A lone arginine stood out among the glutamates, aspartates and leucines of the site examined here, a stretch of helices and loops on a bacterial DUF2493 domain-containing protein. The binder was an antibody Fv. All structures were modelled, and every effect on binding was a computational judgement of the predicted interface, not a measurement.

Target sequence: MFKVVVAGGRDFNDYELLKETLNHLLQKKLPDVEIVSGAARGADSLGERYAQELDLSLHRKPAYWEKLGKSDGYRRNAEMAKYADAAVCFWDGKSKGTKHMIDLAEKEGLQIKVIKY

Starting Fv: VH: DVQLQESGPSLVKPSQTLSLTCSVTGDSKRMYDWSWIRKFPGNRLEYMGYVTYSGDTFYNPSLKSRISITRDTSKNQYYLDLNSVTTEDTATYYCANLARGYWGQGTLVTVSA VL: DIVLTQSPATLSVTPGNSVSLSCRASQSVAALLHWYQQKSHESPRLLIKYASRRESGIPSRFSGSGSGTDFTLSINSVETEDFGMYFCQQFYLSPYTFGGGTKLEIK

The two are predicted to dock like this:
């Protein structure tokens, strides 16, 4: 099972771009793919939609900011980077949360693709 | 098991709106997208679009401003509205969850004056 | 839109013989292609997912192969219950599209 983090900006709403990107990048792995989601709005939610539409496994790791504070998002991203084999990130070039996920994926040696929007 | 059943009128006049209901029963909690597909006379299939449980939609550009797909999650029902129909919209209409391969039995809708 | 061209349009076969049905895409769809069977007065039945993955409950005489633009559904030792329409469907790009179908009939 090839495990892929799908992450990015909370304002990312282009599902068709996400689907075309993931179909292309994962074409040799599908359907033996598990989507790893941080369960945030935007790119995370669209990655979950992709998993549902293509009948793929989905692993959700939500952050509990109200209970555990802002650092729980950092811990959650680090857990995803250690769990997954690759990351596809949709980044506006500005989001600090998305940058953090990109940096962790690089640090853990994941196959990574960053899609600027 | 999951069961899908289409319902609605079998005859619609030109220029009217075709309205169909997909009723879903059984354990559907792992099913997210509900699609509408139609089969024309001559066996040509056309993908019309879908609605997700959360209300997101996709519509085939060929149907563009004529199509609306909605849902009522409390009733587990999914609705198709196709506006301004012509005789070319005569077809058998199916609802489906394509990811899991579940299809309704289909309902024939004839558009005739 | 991605056009799926199925050939032949009609295939006549004696039960017990084997057949291959073709689906050709106007551009690559990778392996994101399904095969359906539809008998008279029935809804489509999913046979093969992702070009080659047989669905649960589908007899082993059905198999699928191909990727990119050229796909084949094979039926070894056709049985009388196999007669009907067969469709391919791509899910690589929106809108999803279907082939025109192949009618499998008794010779």
């Amino acid at each position: 099972m090839f495990k892929v983090v799908v992450a990015g900006g909370r304002d990312f709403n282009d599902y068709e771009l996400l689907k075309e990107t993931l179909n292309h990048l994962l074409q040799k792995k599908l359907p033996d793919v598990e989507i790893v989601s941080g369960a945030a709005r935007g790119a995370d939610s669209l990655g979950e939609r992709y998993a549902q539409e293509l009948d793929l496994s989905l692993h959700r790791k939500p952050a509990y900011w109200e209970k555990l504070g802002k650092s729980d998002g950092y811990r959650r991203n680090a857990e995803m980077a250690k769990y997954a084999d690759a990351a596809v990130c949709f980044w506006d070039g500005k989001s600090k949360g998305t940058k953090h996920m990109i940096d962790l994926a690089e640090k853990e040696g994941l196959q990574i693709k960053v899609i600027k929007y | 098991d999951v069961q899908l059943q289409e319902s609605g009128p079998s005859l619609v006049k030109p220029s009217q709106t075709l309205s169909l209901t997909c009723s879903v029963t059984g354990d559907s909690k792992r099913m997210y997208d509900w699609s509408w597909i139609r089969k024309f006379p001559g066996n040509r299939l056309e993908y019309m679009g879908y609605v997700t449980y959360s209300g997101d939609t996709f519509y085939n550009p060929s149907l563009k401003s004529r199509i609306s797909i909605t849902r009522d999650t409390s009733k587990n029902q999914y609705y198709l509205d196709l506006n301004s129909v012509t005789t070319e919209d005569t077809a058998t209409y199916y609802c489906a969850n394509l990811a899991r391969g579940y299809w309704g039995q289909g309902t024939l809708v004839t558009v005739s004056a | 839109d991605i056009v799926l061209t199925q050939s032949p349009a009609t295939l006549s076969v004696t039960p017990g013989n084997s057949v291959s049905l073709s689906c050709r895409a106007s551009q690559s769809v990778a392996a994101l292609l399904h095969w359906y069977q539809q008998k008279s007065h029935e809804s489509p039945r999913l046979l093969i997912k992702y070009a080659s993955r047989r669905e649960s409950g589908i007899p082993s005489r059905f198999s699928g192969s191909g990727s990119g633009t050229d796909f084949t559904l094979s039926i070894n030792s056709v049985e009388t219950e196999d007669f009907g329409m067969y469709f391919c469907q791509q899910f690589y790009l929106s809108p999803y599209t279907f082939g025109g179908g192949t009618k499998l009939e008794i010779k």

Binder residues are marked HC (heavy chain) or LC (light chain) and numbered sequentially along each chain; unmarked residues belong to the target. Initially, HC Tyr50 and HC Asp56 engaged that arginine, Arg49, while HC Arg100 and LC Lys49 paired with Asp55. The LC loops spanned the surface from Glu16 to Asp32 and reached Glu53 and Leu54. Each mutant was compared with the baseline, the best design up to that point.

The mutant bearing HC Arg30Val and LC Tyr50Phe was predicted to form a looser complex than the baseline. HC residue 30, in CDR-H1, went from no stable contact to grazing Gln52. In CDR-L2, phenylalanine packed against Pro31 and Leu54 but gave up the tyrosine's contact with Leu30 and its hydrogen bond to the Leu54 backbone. LC Tyr96 also lost its bond to Glu53, and these polar losses may have contributed.

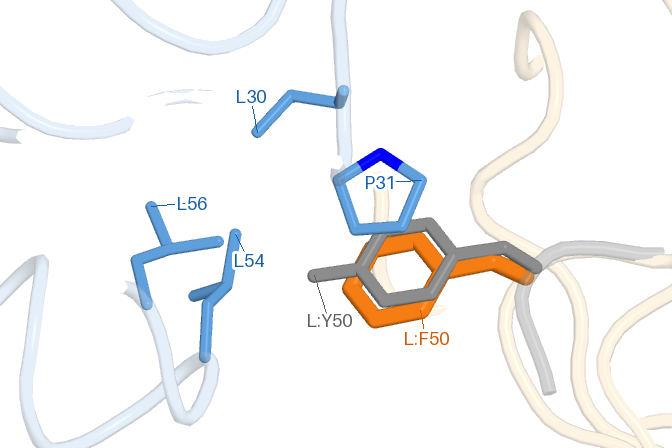
LC Tyr50Phe beside Leu30, Pro31, Leu54 and Leu56, with the old side chain gray, the new one orange and target residues blue. In every panel, a dashed line is a polar contact in that particular model; the description keeps to bonds found in a majority of the models.

LC Tyr50Trp with LC Ser94Ala was of interest because it left predicted binding about the same. Tryptophan lacked the backbone hydrogen bond but covered Leu30, Pro31, Leu54 and Leu56. Alanine in CDR-L3 forfeited the serine's bonds to Glu16 and Lys19, and packing elsewhere on Glu16, Asn23 and Gln27 lapsed. Broader hydrophobic coverage may have offset these losses.

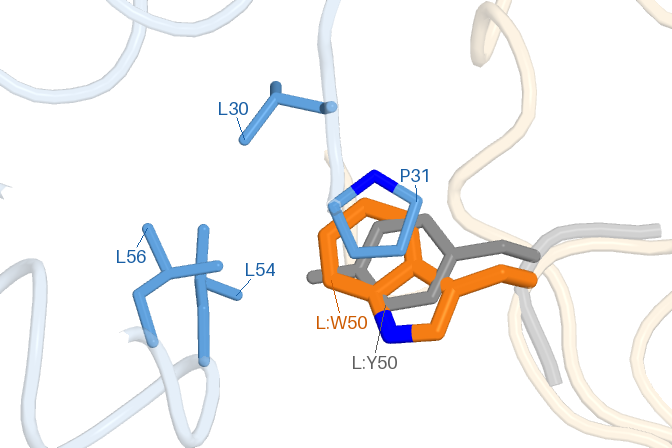
LC Tyr50Trp with Leu30, Pro31, Leu54 and Leu56.

On assessment, LC Phe91Ile with LC Tyr92Arg seemed to hurt predicted binding severely. These CDR-L3 aromatics had rested against Leu54 and Asn23, respectively, and LC Tyr92 had also made a backbone hydrogen bond to Asn23. The mutant could not be placed reliably, so its contacts were unknown.

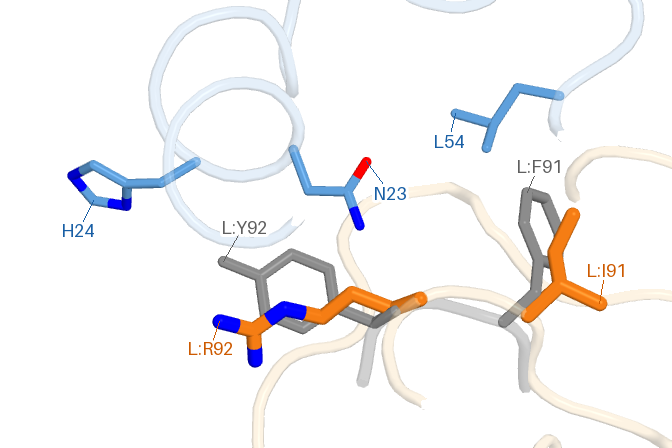
LC Phe91Ile and LC Tyr92Arg overlaid on the baseline pose, near Asn23, His24 and Leu54.

With LC Tyr96Lys, the modelled hold on the target loosened greatly. This CDR-L3 tyrosine had hydrogen-bonded to both Lys19 and Glu53. No dependable pose emerged, but a positive charge beside Lys19 was a plausible liability.

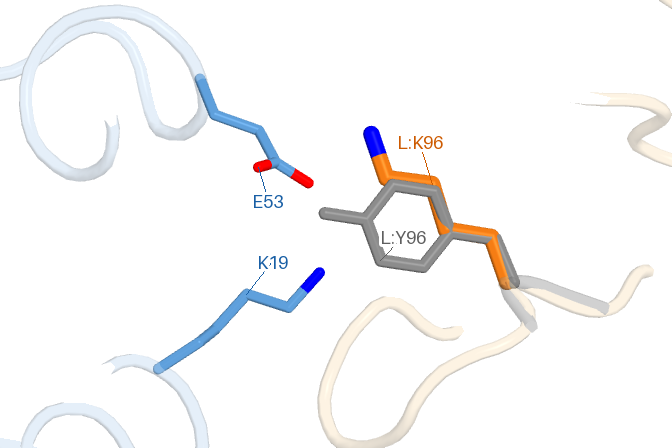
LC Tyr96Lys overlaid on the baseline pose, near Lys19 and Glu53.

The complex containing HC Tyr32Gln and LC Leu32Thr was expected to be far looser than the baseline. The CDR-H1 tyrosine had only brushed Arg49 and Gln52, whereas the CDR-L1 leucine had packed against Asn23 and Leu30. Shortening the leucine may have removed useful nonpolar surface, although the uncertain pose left this unresolved.

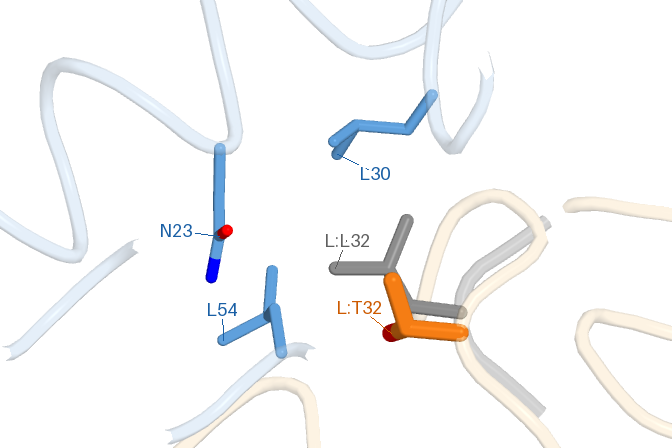
LC Leu32Thr with Asn23, Leu30 and Leu54.

HC Tyr50Leu with HC Arg100Gly merited attention because it sharply impaired predicted binding. The CDR-H2 tyrosine had lain against Arg49 and hydrogen-bonded to it, and the CDR-H3 arginine had formed a salt bridge with Asp55. Neither replacement could supply those polar interactions, and no convincing binding mode was found.

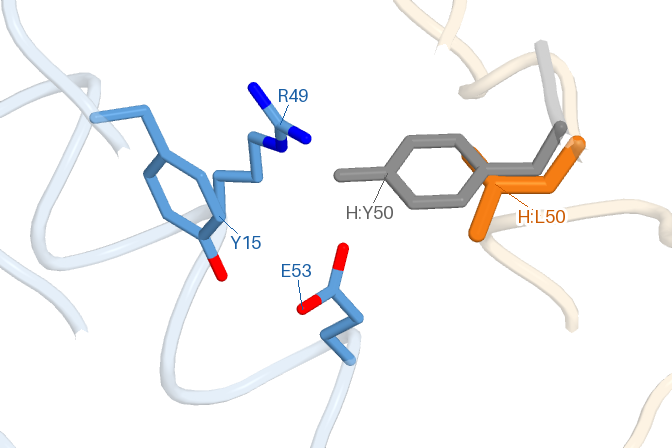
HC Tyr50Leu with Tyr15, Arg49 and Glu53.

When modelled, HC Asp33Phe with LC Ala31Val seemed to help binding, and the pair entered the baseline. The CDR-H1 aspartate had sat close to the like-charged Glu53; phenylalanine instead packed against Arg49, Gln52 and Glu53. HC Tyr50 released Arg49, while HC Asp56 gained packing there. The CDR-L1 valine merely skimmed Gln27 and Leu30, where alanine had made no stable contact. Exchanging repulsion for packing was the likelier explanation, though neither substitution was tested alone.

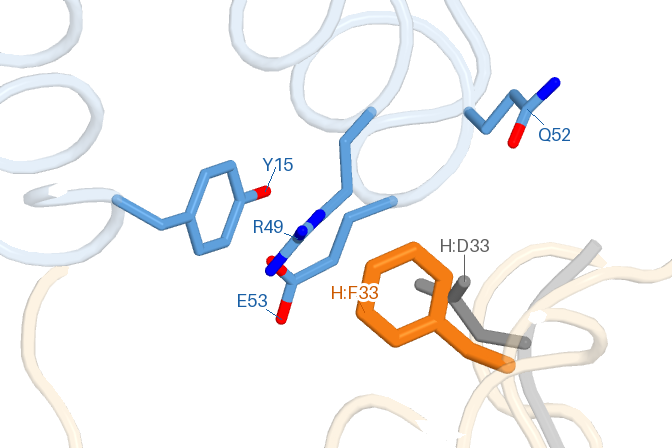
HC Asp33Phe with Tyr15, Arg49, Gln52 and Glu53.

With LC Lys49Leu and LC Leu93Asp, the predicted hold weakened greatly. The framework lysine's salt bridge to Asp55 disappeared, and in CDR-L3, packing on Glu20 gave way to a carboxylate near Glu16. LC Ser94 lost its bond to Lys19, although HC Tyr50 regained one to Arg49. Both substitutions made the binder more negative, which probably suited this acidic surface poorly.

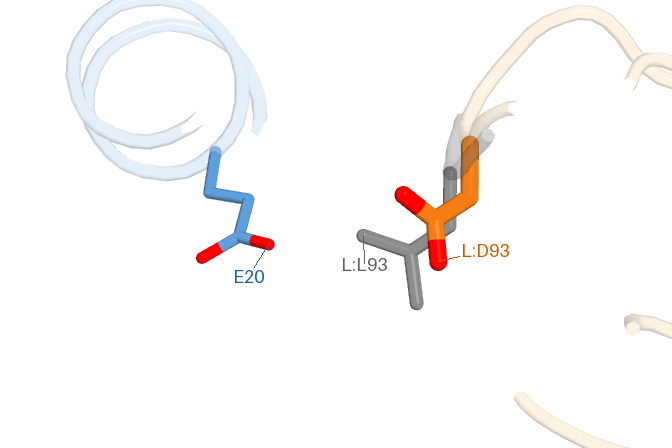
LC Leu93Asp beside Glu20.

The mutant carrying HC Tyr32Ile and HC Asp56Glu was predicted to bind much like the baseline. Isoleucine packed against Gln52 as the tyrosine by then did, and the longer CDR-H2 acid retained both packing and the salt bridge with Arg49. HC Tyr50 gained a hydrogen bond to Glu16 while HC Phe33 left Gln52, apparently an even exchange.

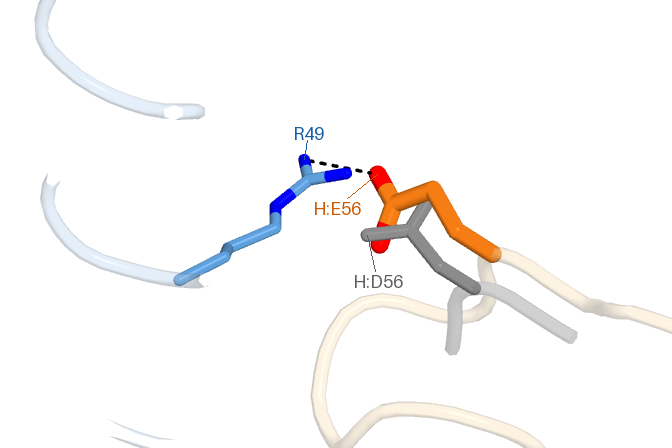
HC Asp56Glu beside Arg49.

LC Lys49Ile with LC Phe91Trp was notable because it impaired computed binding. The bridge from LC Lys49 to Asp55 was again removed. Tryptophan, perhaps too bulky here, abandoned the phenylalanine's packing on Leu54 and made only glancing contact with Asn23 and Glu53.

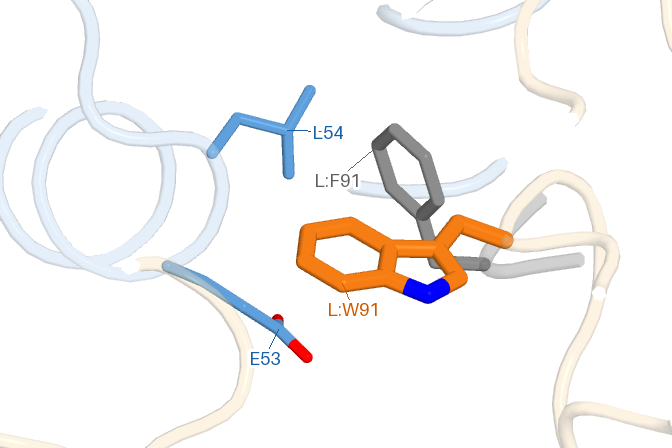
LC Phe91Trp with Glu53 and Leu54.

In the prediction, HC Phe58Tyr with HC Arg100Lys appeared to aid binding, and both were carried forward. The CDR-H2 tyrosine settled against Glu16, which phenylalanine had only grazed in the baseline. Lysine preserved the salt bridge to Asp55 and added packing against it. Either conservative change could have improved the fit.

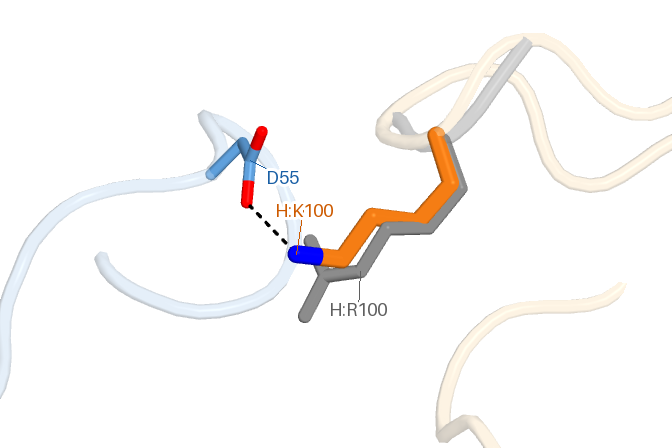
HC Arg100Lys beside Asp55.

With LC Arg53His and LC Tyr92Gln, the modelled grip loosened. Histidine in CDR-L2 stayed against Pro31 but lost the salt bridge to Asp32. Glutamine kept the hydrogen bond to Asn23, as expected of a backbone interaction, but not the ring's packing on that residue.

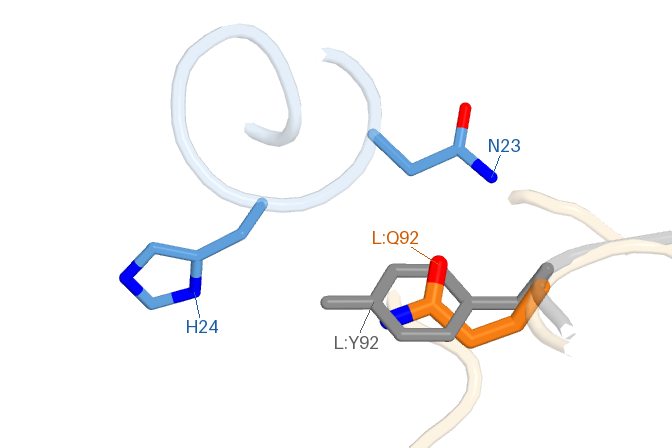
LC Tyr92Gln with Asn23 and His24.

The complex bearing LC Arg53Tyr alone was predicted to be about as tight as the baseline. Tyrosine likewise retained Pro31 and surrendered the bridge to Asp32. That bridge therefore seemed dispensable, pointing tentatively to LC Tyr92Gln as the cause of the preceding decline.

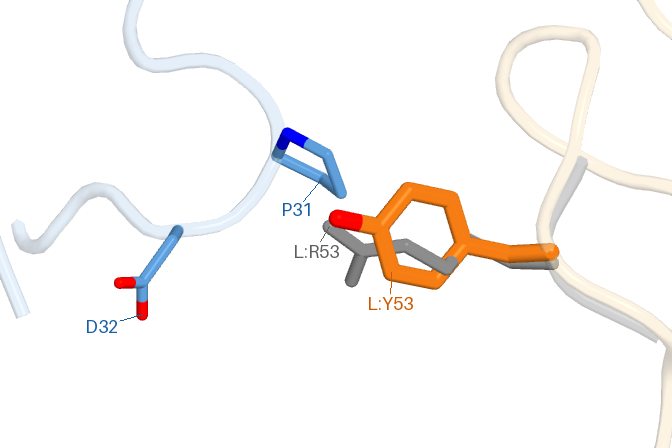
LC Arg53Tyr with Pro31 and Asp32.

LC Tyr50Phe with LC Arg53Gly deserved attention because it reduced predicted binding. Phenylalanine again lay against Pro31 and Leu54 without the backbone hydrogen bond. Glycine lost the Asp32 bridge and, unlike tyrosine, the packing on Pro31 as well, which may have mattered more.

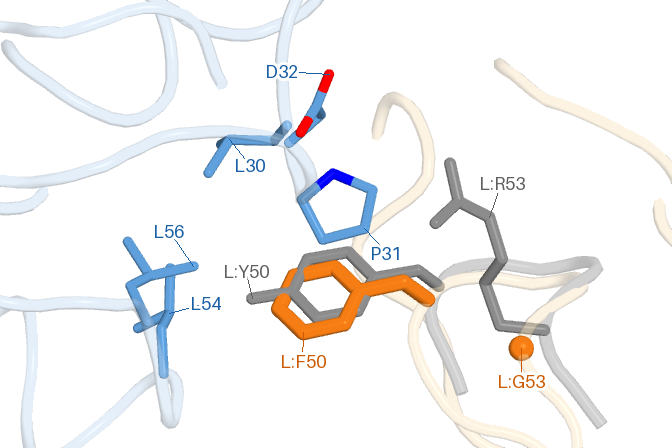
LC Tyr50Phe and LC Arg53Gly with Leu30, Pro31, Asp32, Leu54 and Leu56.

On evaluation, HC Phe33Gly with LC Tyr50Phe seemed to harm modelled binding. Glycine removed the ring's contacts with Arg49, Gln52 and Glu53, and HC Asp56 stopped packing on Arg49. HC Tyr50 returned to Arg49 and bonded to Glu53, apparently without compensating. LC Phe50 again traded the backbone bond for packing on Leu54, so the cost could not be assigned to either substitution.

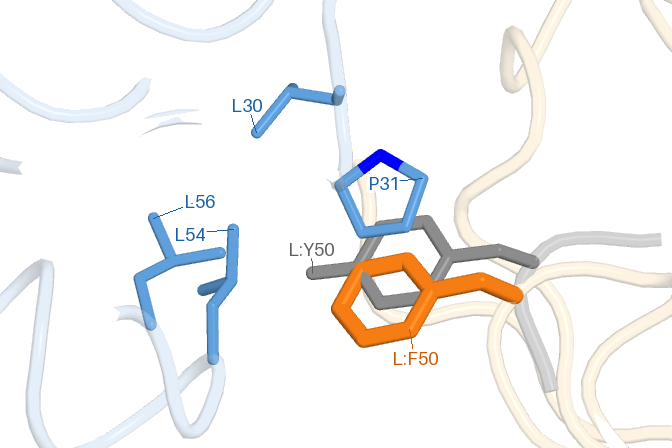
LC Tyr50Phe with Leu30, Pro31, Leu54 and Leu56.

With LC Tyr96Thr, the predicted hold tightened, and this mutant became the baseline. Threonine made no stable target contact, whereas tyrosine had bonded to Lys19 and Glu53 and packed against the latter. The contacts did not explain the gain. They did suggest that lysine had fared badly here because of its charge or length, rather than the loss of the tyrosine's bonds.

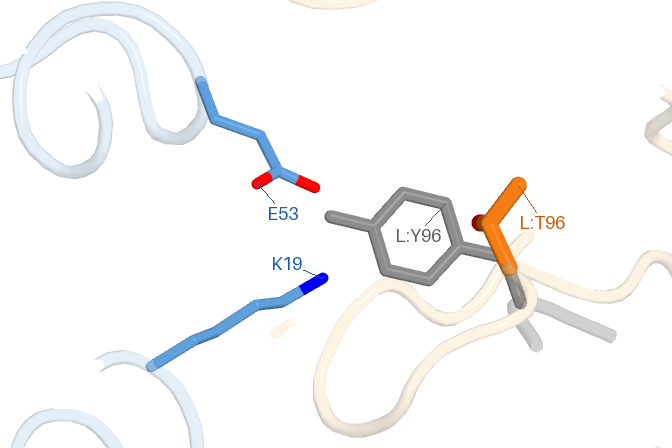
LC Tyr96Thr with Lys19 and Glu53.

The complex containing LC Leu93Val and LC Ser94Arg was expected to be looser than the baseline. Arginine formed a salt bridge with Glu16 and packed against it and Tyr15, replacing the serine's hydrogen bonds to Glu16 and Lys19. Valine no longer reached Glu20, and LC Leu32 slipped off Asn23. The lost packing, or a positive charge near Lys19, may have outweighed the new bridge.

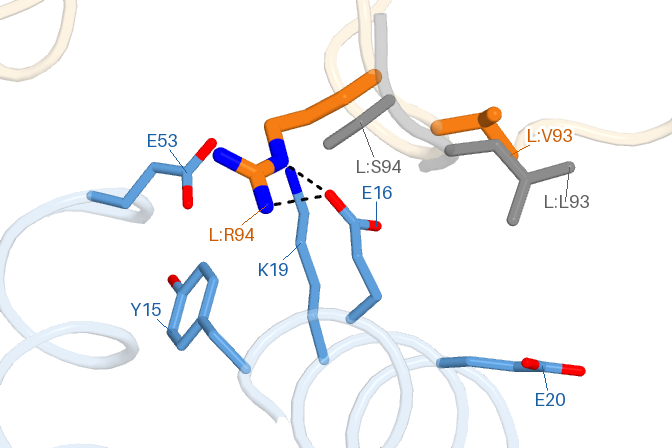
LC Leu93Val and LC Ser94Arg with Tyr15, Glu16, Lys19, Glu20 and Glu53.

The best design overall combined HC Asp33Phe, HC Phe58Tyr, HC Arg100Lys, LC Ala31Val and LC Tyr96Thr. Its interface was modelled with confidence, and its predicted binding was far better than that of the starting Fv.

Final Fv: VH: DVQLQESGPSLVKPSQTLSLTCSVTGDSKRMYFWSWIRKFPGNRLEYMGYVTYSGDTYYNPSLKSRISITRDTSKNQYYLDLNSVTTEDTATYYCANLAKGYWGQGTLVTVSA VL: DIVLTQSPATLSVTPGNSVSLSCRASQSVAVLLHWYQQKSHESPRLLIKYASRRESGIPSRFSGSGSGTDFTLSINSVETEDFGMYFCQQFYLSPTTFGGGTKLEIK

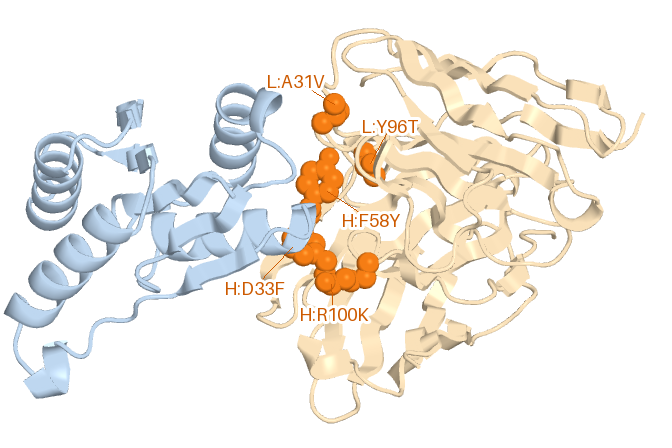
The final complex, with the target pale blue, the binder pale orange and side chains that differ from the start as orange spheres.

Taken together, the predictions favored nonpolar packing supported by well-placed charges, although paired substitutions left most individual preferences provisional. Around Arg49, Gln52 and Glu53, they favored an aromatic ring at HC 33 and an acid of either length at HC 56. Asp55 was best served by positive side chains at HC 100 and LC 49. The patch formed by Leu30, Pro31 and Leu54 suited leucine at LC 32, tyrosine or possibly tryptophan at LC 50, phenylalanine at LC 91, and arginine or tyrosine at LC 53. Along the surface from Glu16 to Asn23, the preferred residues were tyrosine at HC 58 and LC 92, leucine at LC 93, serine at LC 94 and a small, neutral threonine at LC 96. The predictions argued against placing acids beside Glu16 or Glu53, bringing positive charge close to Lys19, removing the partners of Asp55, or shrinking the side chains that packed against the target's Asn23, Leu30 and Pro31.